Designing a minibinder for an archaeal DUF2110 family protein

The starting design is a helical minibinder of 79 residues that rests its second and third helices against the target, a DUF2110 family protein from Archaea. All structures and binding outcomes here are computed rather than measured.

Target sequence: MENVYYFEEKERKDVIKILESEQDDFFKRMGFTVRESDLLGSVRKGYFLYLKANSEELDRAEKKLEGLALKKLMGEEKKIISAAFAREEENAACGMGMIFG

Starting design: SDEYFRKLDEAQSAEELYDVMIVILTEFNKMRERFSREARELFREMRDLLEALEGGADWREVRRRFRALLREFLRLMNQ

Along binder helix 2, I22, V23 and T26 lie against the target's helical residues E77, E76 and I80, respectively. Binder N29 reaches a target loop, hydrogen bonding to the backbone of G41 and touching V43. From helix 3, binder R47 also meets target V43. This design is the first current lead.

1. Is the design with L25D, E27M and N29S, all in helix 2, a predicted improvement or a regression from the start? Result: A large regression. Binder L25 only grazes target V43 and E27 has no lasting contact, while N29 bonds to the loop. The variant cannot be placed reliably. Serine may be too short to keep that bond, but the three effects cannot be separated.

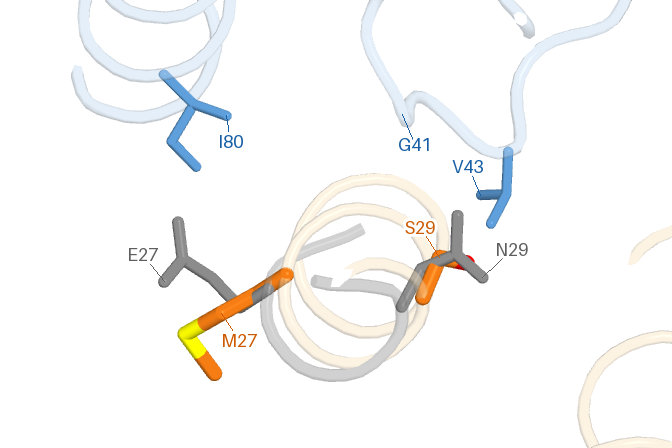
E27M and N29S, overlaid on the earlier pose near target G41, V43 and I80, with old side chains gray, new ones orange and target residues blue. Each close-up shows one of several predicted models, with close polar atoms joined by dashes; the text follows the consensus of the predictions, so the two can differ.

2. How do I22Y and N29R in helix 2, with L69A in helix 4, change predicted affinity? Result: They probably raise it, and this design becomes the current lead. Binder Y22 keeps isoleucine's contact with target E77, adds V43 and I80, and hydrogen bonds to S42. The long, positive R29 forms a salt bridge with target D38 and bonds to the backbone of D38 and S42. Position 69 stays off the interface, so the other two substitutions are the likelier contributors.

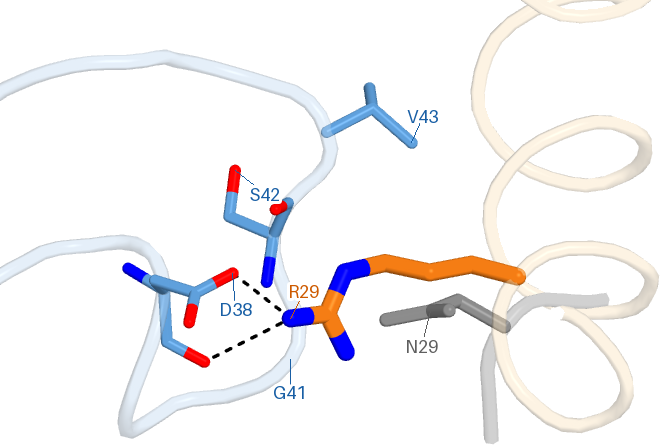
N29R beside target D38, G41, S42 and V43.

3. Does D19N, in helix 2, leave affinity intact? Result: No, predicted affinity drops sharply. Binder D19 rests on target E76 and hydrogen bonds to its backbone, whereas the asparagine variant finds no dependable pose. The two side chains are similar in size, which suggests that the charged carboxylate matters.

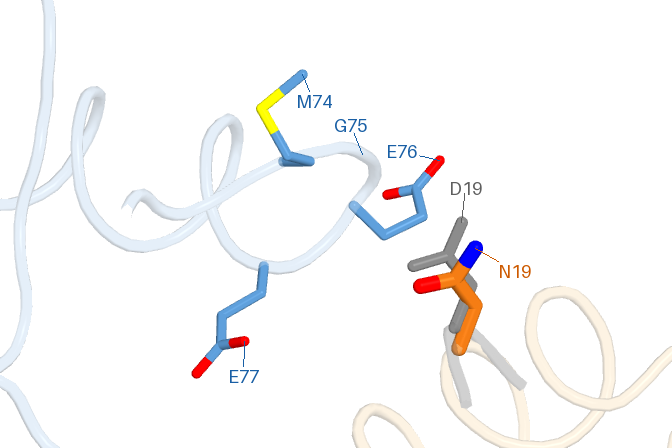
D19N beside target M74, G75, E76 and E77.

4. Is F43V, in binder helix 3, an improvement or a regression in modelled binding? Result: A large regression. Binder F43 only brushes target V43, yet shrinking it leaves the binding position uncertain. That faint contact hardly explains the loss; perhaps the ring supports the binder's own fold.

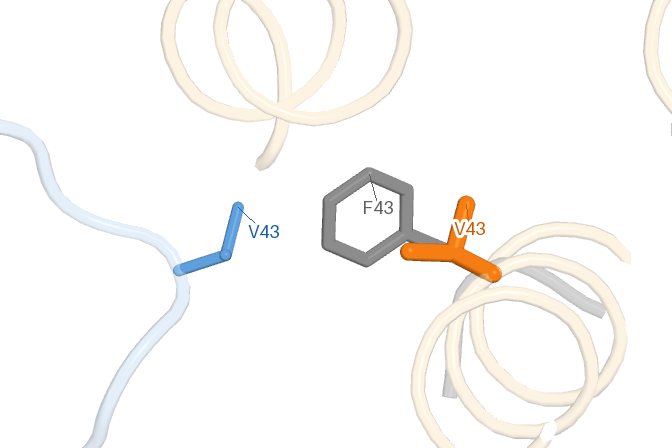
Binder F43V beside target V43.

5. How does E51F, in helix 3, change expected affinity? Result: It probably raises it, and the substitution joins the current lead. Binder E51 has no steady partner, but phenylalanine lies against target V43 and R44, plausibly covering the valine and the nonpolar stem of the arginine. Binder D19 also gains contact with target G75.

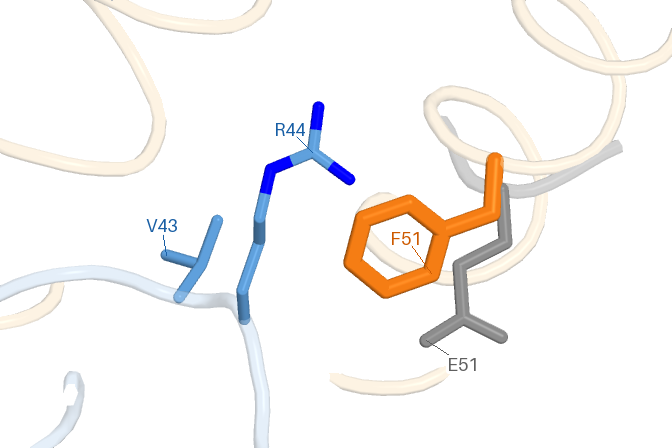
E51F beside target V43 and R44.

6. Do Y22I, V23A and L25M, in helix 2, leave affinity intact? Result: No, computed affinity falls steeply. Binder I22 touches target E76 and E77 but lacks tyrosine's bond to S42 and its reach to V43 and I80. The smaller A23 only skims target E76 and I80. New packing, including binder M25 against target V43, apparently cannot compensate.

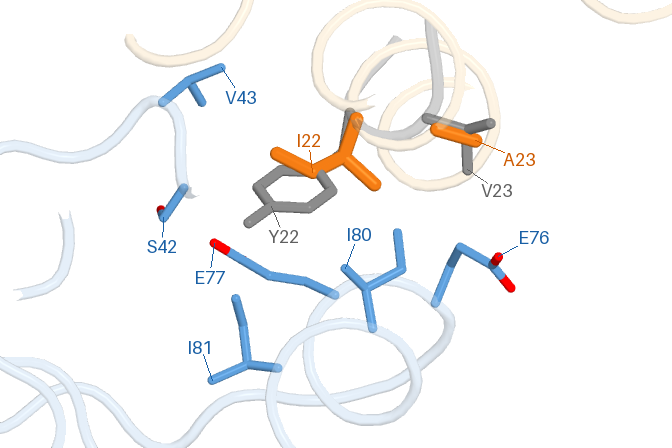
Y22I and V23A beside target S42, V43, E76, E77, I80 and I81.

7. Are Y18F and Y22F in helix 2, with F51W in helix 3, a predicted improvement or a regression? Result: A large regression. All three rings keep their packing partners, but without hydroxyl groups, binder position 18 loses its hydrogen bonds to target R44 and E77, and position 22 its bond to S42. These losses are a likely cause, though the bulkier tryptophan may contribute.

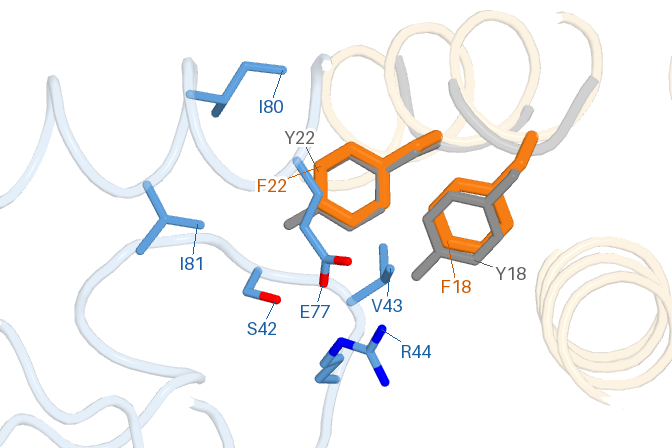
Y22F and Y18F beside target S42, V43, R44, E77, I80 and I81.

8. How does Y18F, combined with R47A and F51E in helix 3, change predicted affinity? Result: The combination probably lowers it. Binder F18 again lacks the tyrosine's hydrogen bonds, A47 lets go of target V43, and E51 gives up target V43 and R44. Binder L25 settles against target V43, seemingly too little to offset those losses.

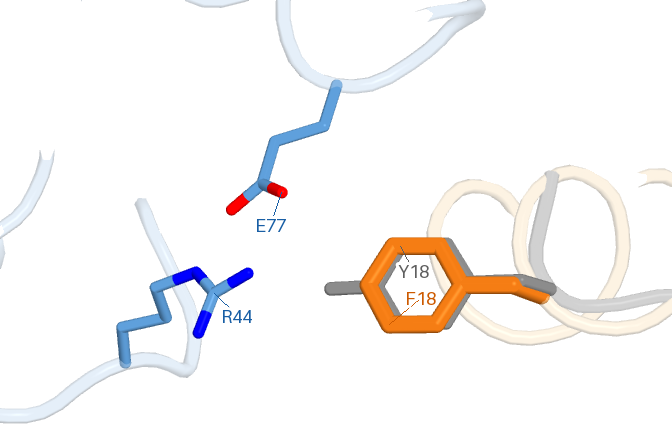
Y18F beside target R44 and E77.

9. Does D19M leave affinity intact? Result: No, it is predicted to drop heavily. Binder D19 fits against target G75 and E76, and methionine's side chain cannot be expected to reproduce its bond to the backbone. No reliable pose emerges, which again points to a need for aspartate.

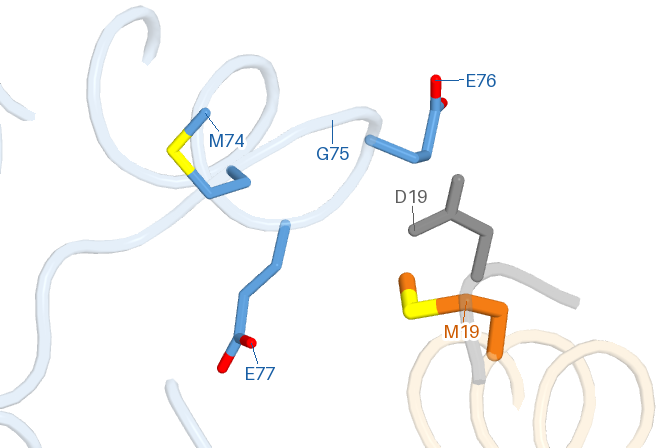
D19M beside target M74, G75, E76 and E77.

10. In modelled binding, is R47P an improvement or a regression? Result: Neither; it performs about on par, and the current lead keeps arginine. Proline still touches target V43, although binder Y22 loses its contact with that residue. Proline often strains a helix, but no net cost shows here.

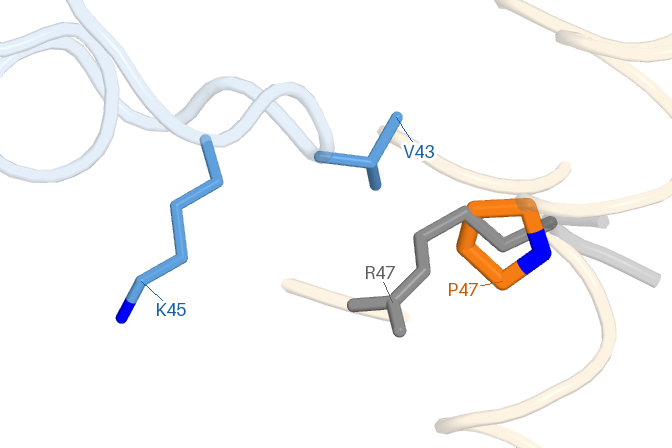
R47P beside target V43 and K45.

11. How do D19R and V23F in helix 2, with E54L in helix 3, change computed affinity? Result: They probably lower it greatly. In the current lead, binder D19 and V23 meet target E76, while binder E54 forms a salt bridge with target R44 and touches K71, despite the like charge of target E77 nearby. The variant has no trustworthy placement. Charge reversal, added bulk and removal of the salt bridge could each be responsible.

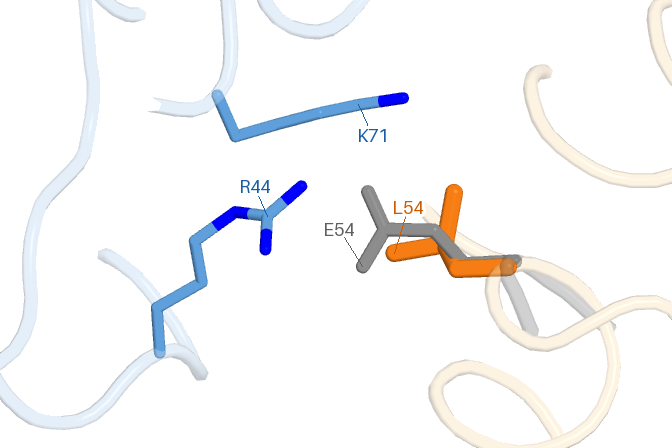
E54L, overlaid on the earlier pose near target R44 and K71.

12. Do Y18W, D19N and F51E leave affinity intact? Result: No, expected affinity falls sharply. The substitutions remove the binder's hydroxyl that bonds to target R44 and E77, its carboxylate at target E76, and its ring over target V43 and R44. No convincing complex results. D19N is very damaging alone, so this design says little about tryptophan.

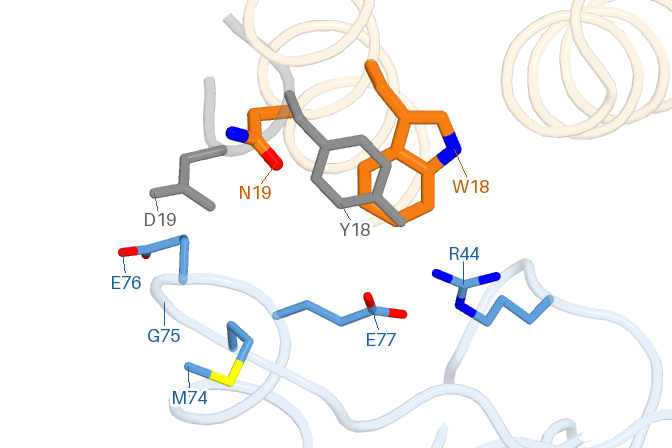
Y18W and D19N beside target R44, M74, G75, E76 and E77.

13. Is R29Y, in helix 2, a predicted improvement or a regression? Result: A regression. Tyrosine still lies along the target loop and hydrogen bonds to D38, but arginine's salt bridge and its bond to the target S42 backbone disappear. This site seems to prefer a positive group with several hydrogen bond donors.

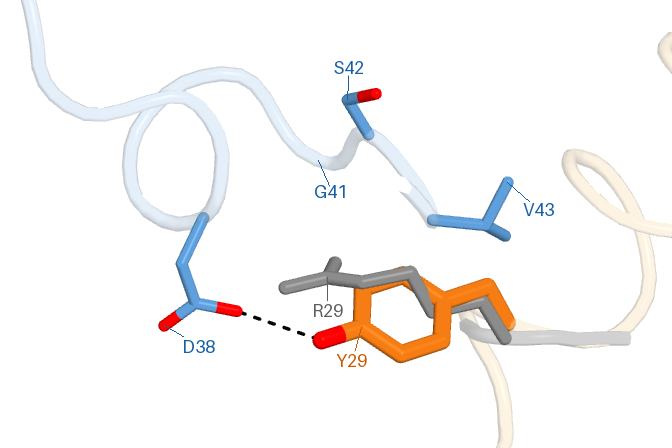
R29Y beside target D38, G41, S42 and V43.

14. How does R47V change modelled affinity? Result: It probably raises it, giving a new current lead. Valine keeps the contact with target V43, and binder F43 now packs there too, while binder D19 loses touch with target G75. A compact nonpolar side chain may let the neighbouring rings close around the target's valine.

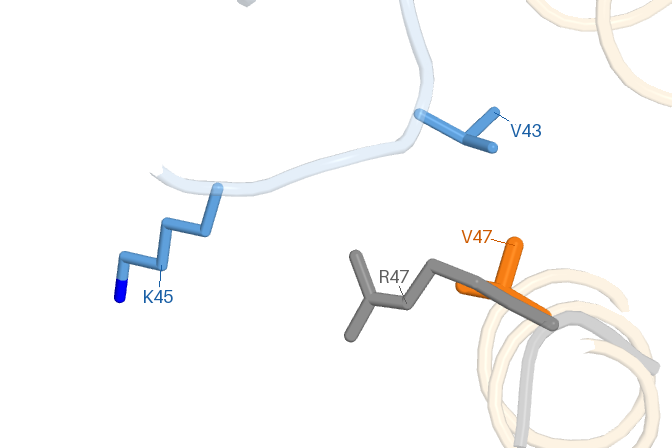
R47V beside target V43 and K45.

15. Do Y18K, L25V and E54G leave affinity intact? Result: No, predicted affinity drops steeply. In the current lead, binder Y18 bonds to target R44 and E77, E54 forms salt bridges with target R44 and K71, and L25 grazes target V43. The variant's position is unresolved. Lysine may repel target R44, and glycine removes the salt bridges and may loosen helix 3, but no single cause is isolated.

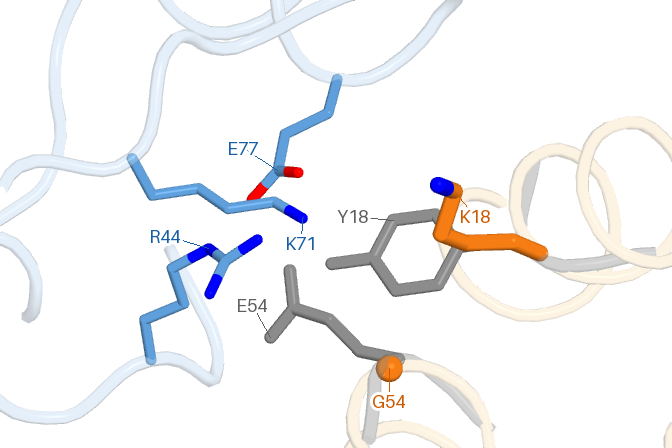
Y18K and E54G, overlaid on the earlier pose near target R44, K71 and E77.

16. Is V47M an improvement or a regression in computed binding? Result: A large regression. Methionine still reaches target V43, but binder F43 and F51 both lose contact with it, so it may displace the rings. Length alone is not the explanation, since the long arginine allows F51 to pack there.

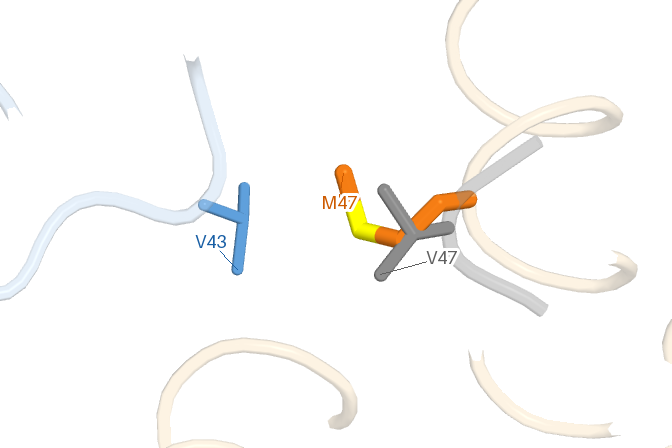
V47M beside target V43.

The best design overall is design 14, which carries I22Y, N29R, R47V, E51F and L69A. It is predicted to bind far better than the start, and its interface is modelled with confidence.

Final design: SDEYFRKLDEAQSAEELYDVMYVILTEFRKMRERFSREARELFREMVDLLFALEGGADWREVRRRFRAALREFLRLMNQ

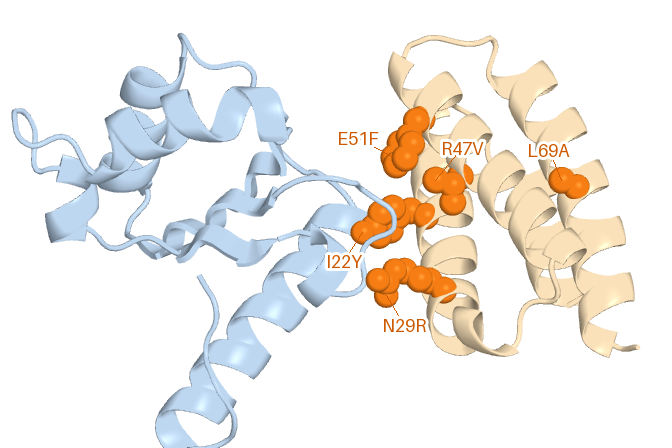
The whole final complex, with the target pale blue, the binder pale orange and side chains that differ from the start as orange spheres.

What does this target want from a binder? On helix 2, the predictions favor specific polar groups: tyrosine at 18 for target R44 and E77, aspartate at 19 for the target E76 backbone, tyrosine at 22 to bond with target S42 while spanning V43, E77 and I80, and arginine at 29 for target D38 and the adjoining loop. Binder V23 adds packing against target E76.

On helix 3, they favor a nonpolar cluster around target V43, with phenylalanines at binder positions 43 and 51 flanking a compact valine at 47. Binder E54 pairs with target R44 and K71, although its value, like that of V23 and the tyrosines, is inferred from combined substitutions. The predictions argue against replacing binder D19, shrinking F43 to valine, or placing tyrosine at 29 or methionine at 47, and, less directly, against removing the tyrosine hydroxyls.